# Reshaping a nanobody against a bacterial DUF2750 protein

A helical tryptophan stood out in the binding site of this bacterial DUF2750 domain-containing protein. With a methionine, a glycine and a leucine it formed a hydrophobic patch, accompanied by charged side chains and a loop offering backbone hydrogen bonds. All structures and binding outcomes here were computational predictions, not measured or tested experimentally.

Target sequence: MSSSAAQAHAFYAEVLDRGEVWAIRDGNGYPAPEADGRRAMPFWSSRARAQRIIDTVEAFRGFQPVALTLQEWRARWIPGLLADGLLVGLNWSGARATGYDVAPDDVERNLMARRRD

Starting nanobody (VHH): QLQLQESGPGLVKPSETLSLTCTVSGGSNLLRFPFLSWIRQPPGKGLEWIGHIEYSGSTKYNPSLKNRVTISVDTSKNQFSLKLSSVTAADTAVYYCARLSVTGNSIRSRGQGTLVTVSS

Predicted starting complex, target first:
Amino acid sequence: MSSSAAQAHAFYAEVLDRGEVWAIRDGNGYPAPEADGRRAMPFWSSRARAQRIIDTVEAFRGFQPVALTLQEWRARWIPGLLADGLLVGLNWSGARATGYDVAPDDVERNLMARRRD
Amino acid sequence: QLQLQESGPGLVKPSETLSLTCTVSGGSNLLRFPFLSWIRQPPGKGLEWIGHIEYSGSTKYNPSLKNRVTISVDTSKNQFSLKLSSVTAADTAVYYCARLSVTGNSIRSRGQGTLVTVSS
């Protein structure tokens, strides 16, 4: 299993277990870096994961972690990301902040699939 | 789709408080987006950011408006509002409510705008 696949799997399991989603921000707002013509906003399933990226990735030095409830994230942030044409970055990790970027409607579908309907 | 509509008096006397309401529709949840804002355009000038309210209820205001601004939310009515106190003729403008991008730093959609004239 690739590191990105493991981090994406952990994202879904941990946010459903804890009910929290973590973002990062600075004075200019929330980052949505572009790669290969696609922009993604990163999120983490724990404060520790978000803090590790802040500590290890130079581009994110000076950002601060922000806690969101899973309920608010699904109700406000996911629709906003979809409306803005942004992907969801899932538990980016490592010095190059790598990970899967997933469409917001696919994130919602994956969360629903794991709710034991 | 998200729709924003400004409402309020078009004429306000100097020294009084300008009060506007934005009604948000296009979904079952009030304020479906994390950042909502008020902006204005004085006659013959560019757009000026007044302030915004975040998903948490926290507000940020244009410092040039010297603490005259209050933005608030009424989730039961799908509304957020602007109060601008101690108005002068310089506050005459078209006022818009707006949705910002989820990055928090750009306008993605806004209402039609409403002209507010401050006149003695």

Numbering runs sequentially along each chain, without an antibody scheme. In the starting model, the binder's CDR3 placed V102 against target M41, G80, L81 and that tryptophan, W77, while binder R99 and R108 paired with target D84. CDR1 met the target around R76, W77 and Y30. From CDR2, E54 paired with target R25, and Y55 lay against target L68, E72 and W77.

## Design 1: R108Y

R108Y, in CDR3, made the nanobody less likely to bind than the starting design, by the model. The arginine had rested against target D84 and formed a salt bridge with it. Tyrosine kept the bulk without the charge, plausibly a poor trade beside a carboxylate, although the mutant could not be placed reliably.

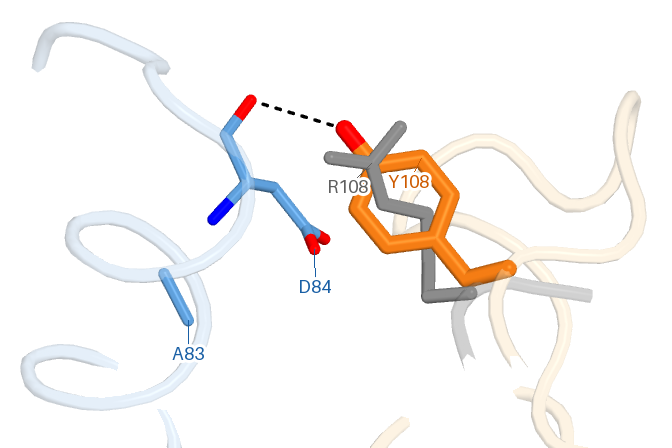
R108Y near target A83 and D84, with the old side chain in gray, the new one in orange and target residues in blue. Here and below, any dashes link polar atoms that lie close in one sampled model; only those that persist from model to model count as bonds in the text.

## Design 2: T103D

With T103D, also in CDR3, binding was predicted to be less likely. The threonine had shared a main-chain hydrogen bond with target Y30, and the mutant had no dependable pose. Aspartate has the same backbone, so the trouble presumably lay in bringing a charged, strongly hydrated side chain so close to the target.

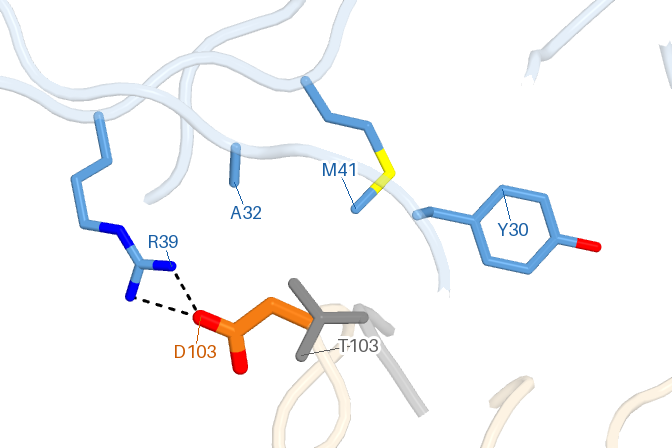
T103D with target Y30, A32, R39 and M41.

## Design 3: R108I

The model judged R108I less likely to bind than the start. Isoleucine could not reproduce the salt bridge to target D84, and its own contacts were uncertain. As with tyrosine, a sizeable uncharged group seemed ill suited to this acidic neighbor.

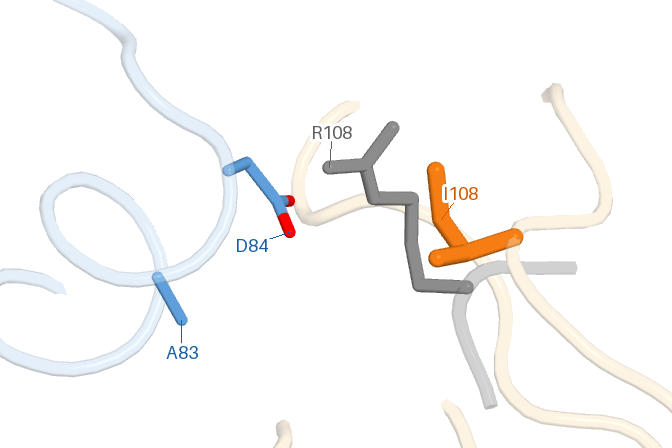
R108I beside target A83 and D84.

## Design 4: T103F

T103F lowered the modeled likelihood of binding. Where threonine had paired its backbone with target Y30, phenylalanine left the complex poorly defined. Taken with the aspartate result, this suggested that such a close approach suited a small, neutral side chain.

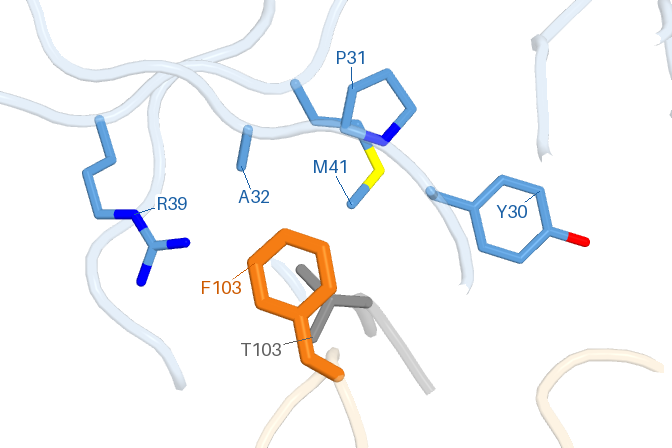
T103F among target Y30, P31, A32, R39 and M41.

## Design 5: S56K

The CDR2 mutation S56K was less likely to bind, by the model, leaving the start as the best design so far. Serine had only grazed target E72. Lysine might have paired with that acid or been repelled by target R76, but no trustworthy arrangement emerged to explain the result.

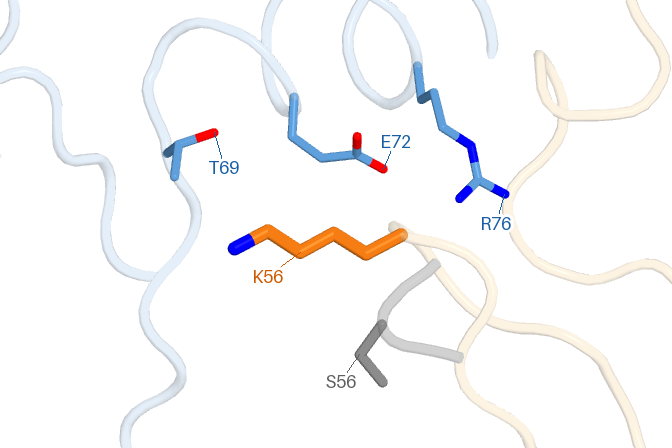
S56K near target T69, E72 and R76.

## Design 6: P34L

P34L, in CDR1, was more likely to bind, by the model, and became the best design so far. Proline had touched target W77, whereas leucine lay against both R76 and W77, probably covering more of their nonpolar surface. Other contacts shifted too: binder Y55 left target L68 and gained R76, and binder K60 formed a hydrogen bond to the backbone of target G27. Some of the benefit may have come from this resettling.

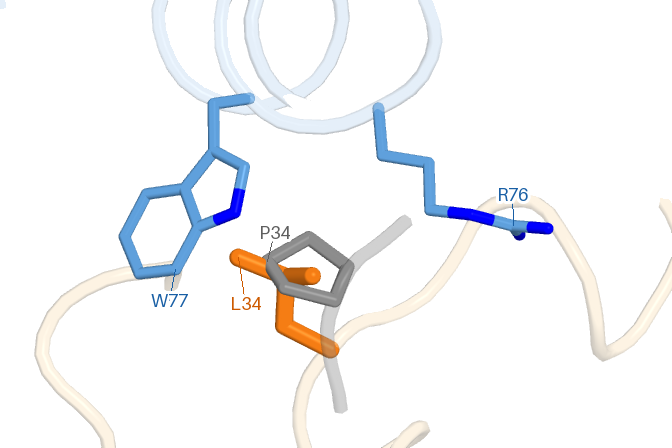
P34L with target R76 and W77.

## Design 7: V102R

Added to the P34L design, V102R made predicted binding far less likely. This CDR3 valine had nestled among target M41, W77, G80 and L81, with its backbone hydrogen-bonded to D84. The arginine mutant found no convincing position, most likely because a long, charged side chain could not fit that compact hydrophobic patch.

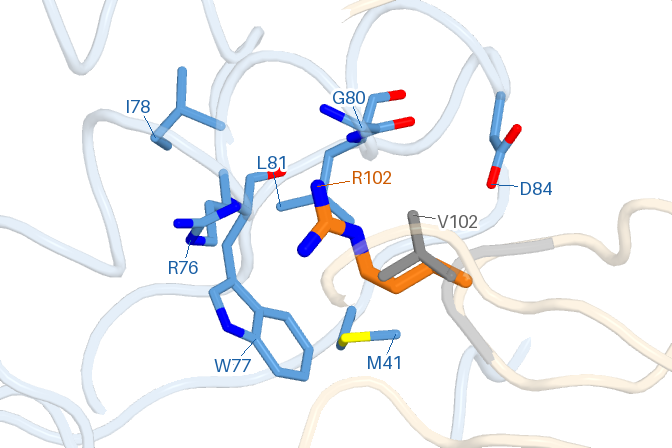
V102R laid onto the earlier design's pose, with target residues including M41, W77, G80, L81 and D84.

## Design 8: Y55L

By the model, the CDR2 mutation Y55L was far less likely to bind than the best design so far. Tyrosine had leaned on target R76, and with leucine the docking became uncertain. Leucine removed both the ring and the hydroxyl, and a wholly nonpolar group may have been a poor partner for this charged part of the helix.

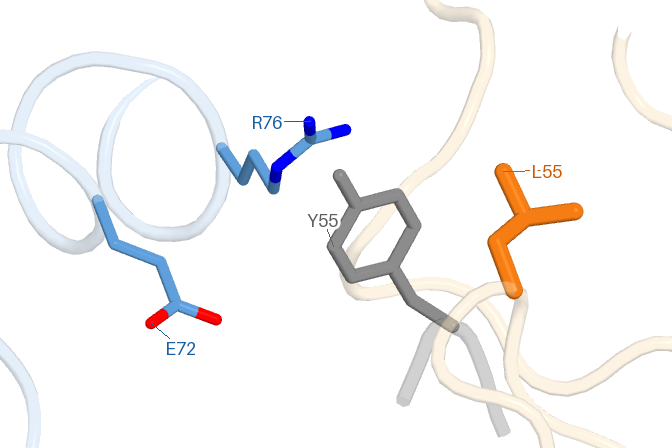
Y55L superimposed on the earlier design's pose, beside target E72 and R76.

## Design 9: L31S+L34P+K60N

Together, L31S+L34P+K60N left the nanobody far less likely to bind in the model. The backbone of binder L31 had hydrogen-bonded to target R76, binder L34 had covered R76 and W77, and binder K60 had reached the G27 backbone. The mutant's contacts could not be assigned. Restoring proline undid an earlier gain and probably contributed, but the loss could not be divided among the mutations.

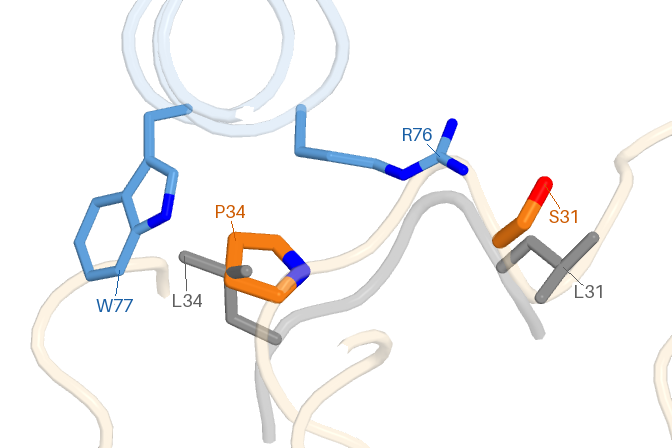
L34P and L31S near target R76 and W77.

## Design 10: Y55F

Y55F sharply reduced the computed likelihood of binding. Phenylalanine retained the ring of the tyrosine that had rested on target R76, yet it gave no reliable complex. Since leucine had also fared badly, the simplest inference was that this position needed a polar group near target E72 and R76.

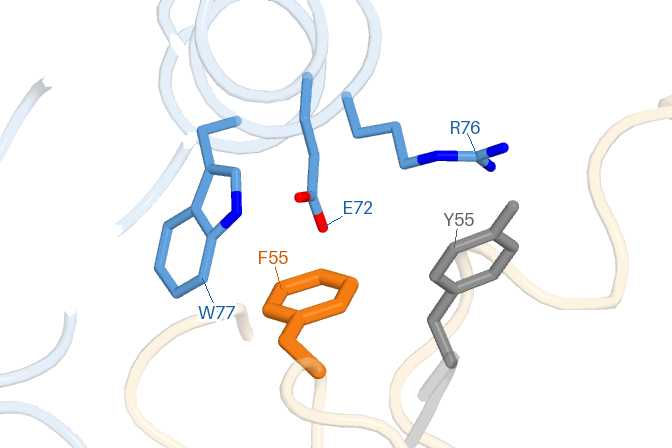
Y55F laid onto the earlier design's pose, with target E72, R76 and W77.

## Design 11: S106E

With S106E in CDR3, the model found binding more likely, and the mutation joined P34L in the best design so far. Serine had made no consistent contact, while glutamate formed a salt bridge with target R39. Its extra length and negative charge apparently recruited a partner that serine could not reach.

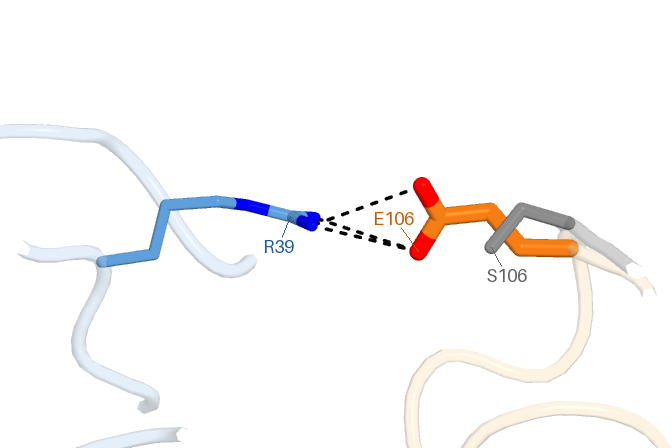
S106E and target R39.

## Design 12: N105D

The neighboring mutation N105D was far less likely to bind, according to the model. Asparagine had hydrogen-bonded to the backbone of target N28, and the aspartate mutant could not be positioned with confidence. The side chains have similar shapes, but only the amide normally donates hydrogen bonds, so losing a donor or adding a charge beside that backbone was the likely cause.

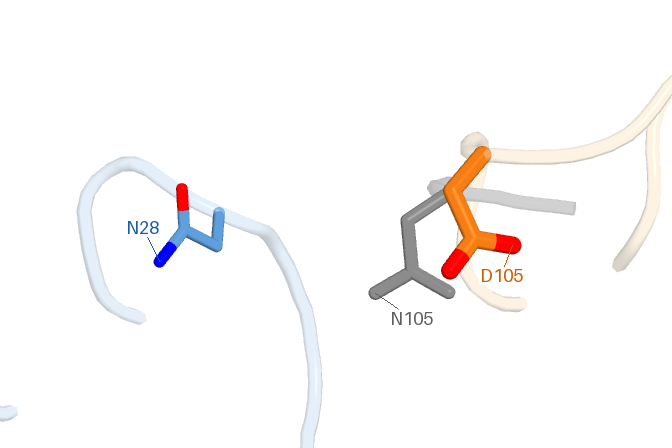
N105D beside target N28.

## Design 13: R32D

R32D, in CDR1, raised the predicted likelihood of binding and was carried forward with P34L and S106E. Both the old and new residues only brushed target R76, so direct contacts did not explain the gain. Replacing a positive charge with a negative one near that arginine may have helped at longer range.

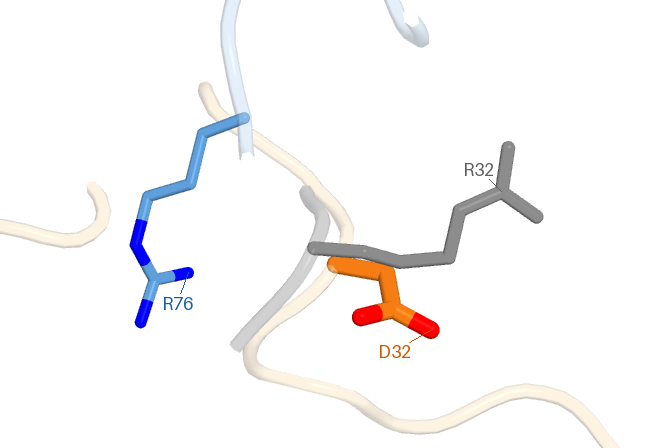
R32D near target R76.

## Design 14: F33L+Y55L+K60E

The combination F33L+Y55L+K60E was less likely to bind than the best design so far, by the model. Binder position 33 by now had no lasting contact as either residue. Binder Y55 had been hydrogen-bonding to target E72 and W77 while lying against both and R76, but leucine kept only nonpolar contact with W77. At binder position 60, glutamate exchanged lysine's hold on target G27 for a salt bridge with R25. The lost hydrogen bonds were plausible culprits, though no mutation was isolated.

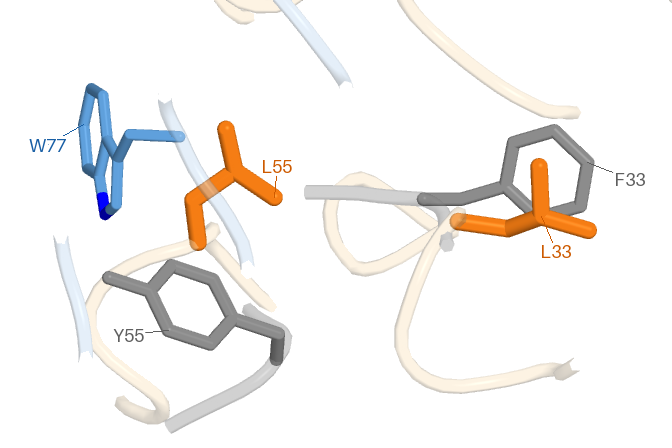
Y55L and F33L with target W77, the old binder laid onto the new pose.

## Design 15: D32N+Y55L+S56G

With D32N+Y55L+S56G, modeled binding became less likely. Binder N32 lost the aspartate's glancing contact with target R76, and position 56 had no regular partner before or after. Binder L55 merely skimmed R76, giving up the tyrosine's hydrogen bonds to target E72 and W77. This agreed with the earlier leucine results, although removing the charge at 32 or loosening the backbone at 56 could also have mattered.

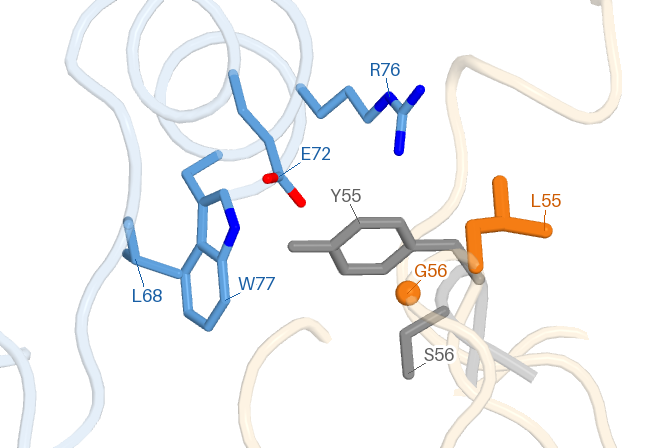
Y55L and S56G with target L68, E72, R76 and W77.

## Design 16: G57R

G57R, in CDR2, was about as likely to bind as the best design so far, by the model, and was not kept. Neither glycine nor arginine engaged the target consistently, which fitted a position outside the interface.

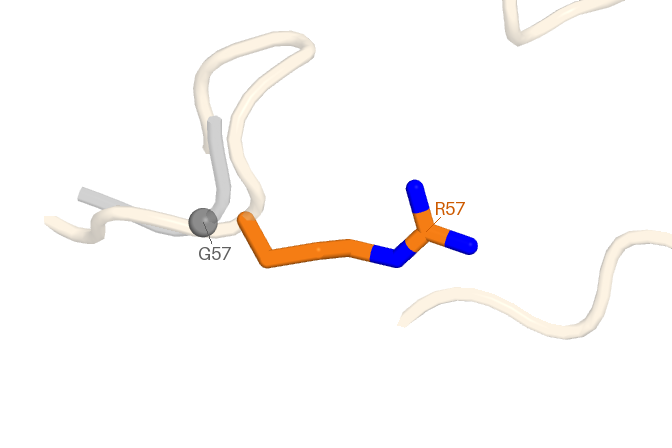
G57R, with no target residue close enough to be drawn.

## Design 17: L31S+Y55D+R108A

L31S+Y55D+R108A was more likely to bind in the model, and all three mutations entered the best design so far. Binder S31 preserved the hydrogen bond to target R76, as one would expect of a backbone contact. Binder D55 gave up the tyrosine's hydrogen bonds to target E72 and W77 but stayed against R76 and formed a salt bridge with it, despite lying near the like-charged E72. Unlike leucine or phenylalanine, it still offered the helix a polar partner.

Binder A108 scarcely reached target D84. The arginine's salt bridge was gone, but so was a positive charge that had been sitting close to target R39. This design alone could not show which exchange produced the gain.

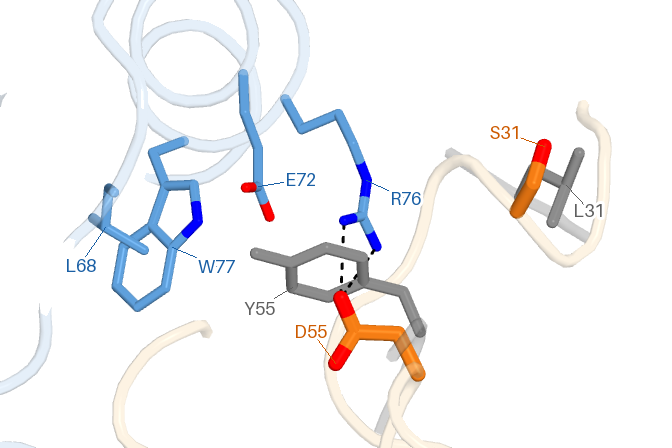
Y55D and L31S with target L68, E72, R76 and W77.

## Design 18: A108R

The reversion A108R made binding less likely, by the model, so alanine stayed. Where alanine had hardly met target D84, arginine regained its close contact and salt bridge, but again approached target R39, the partner of binder E106. This isolated a benefit of alanine in this background, perhaps because repulsion outweighed the bridge. Tyrosine and isoleucine had also removed the charge and done worse, but they were bulkier and were tried before E106 was present.

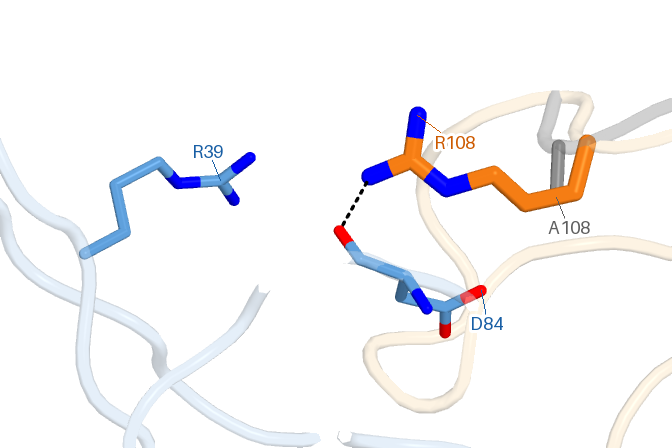
A108R with target R39 and D84.

## Design 19: S31K+L34W+F35Y

The CDR1 mutations S31K+L34W+F35Y made the nanobody far less likely to bind, by the model. Binder K31 lost the backbone hydrogen bond to target R76. Binder W34 contacted both R76 and W77, where leucine had by then touched only W77, and binder Y35 just grazed target R25 and Y30, where phenylalanine had sat against Y30.

Binder D55 also moved away from target E72 and R76, forming a salt bridge with R25 and a hydrogen bond with Y30. The larger side chains may have shifted the binder on the target, but none could be blamed individually.

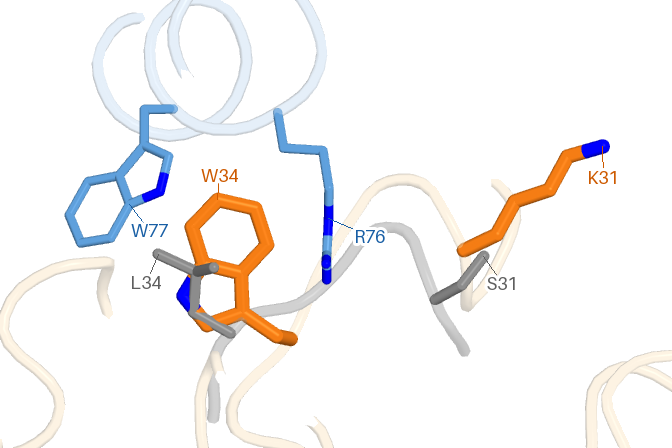
L34W and S31K near target R76 and W77.

## The final design

The best design overall was design 17, carrying L31S+R32D+P34L+Y55D+S106E+R108A. By the model it was far more likely to bind than the start, and its interface was predicted with confidence.

Final sequence: QLQLQESGPGLVKPSETLSLTCTVSGGSNLSDFLFLSWIRQPPGKGLEWIGHIEDSGSTKYNPSLKNRVTISVDTSKNQFSLKLSSVTAADTAVYYCARLSVTGNEIASRGQGTLVTVSS

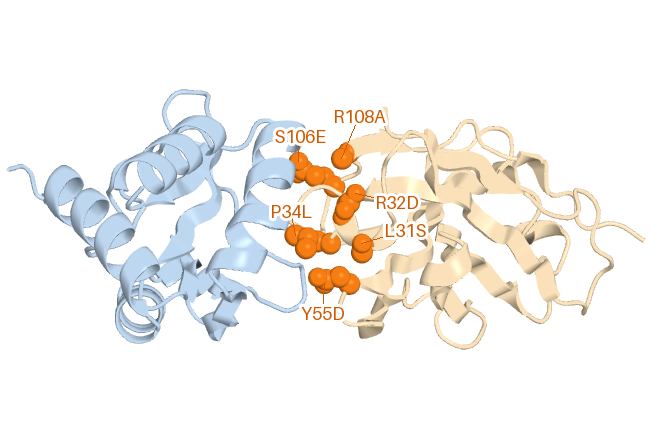
The whole final complex, with the target in pale blue, the binder in pale orange and side chains that differ from the start as orange spheres.

## What this target wants from a binder

The predictions favored moderately sized aliphatic side chains around target W77, with binder V102 in the hydrophobic patch and L34 against the tryptophan. Along the target loop, they favored a small, neutral T103 pairing its backbone with target Y30, and an amide at binder 105 for the backbone of target N28. Binder F35 and K60 also held this loop, though neither was mutated alone.

Around that core, the predictions favored acids facing the target's arginines: binder E106 for R39, D32 near R76 and, as part of a combined change, D55 against R76. The original salt bridges from binder E54 to target R25 and from binder R99 to target D84 persisted. Binder position 55 appeared to need a polar group, position 31 worked through its backbone, and alanine was preferred to arginine at 108 in the final setting.

The changes to avoid in the binder, by the model, were arginine at 102, an acid or a large ring at 103, an acid at 105, lysine at 56, purely nonpolar residues at 55, bulky uncharged ones at 108, and enlarging 31, 34 and 35 together.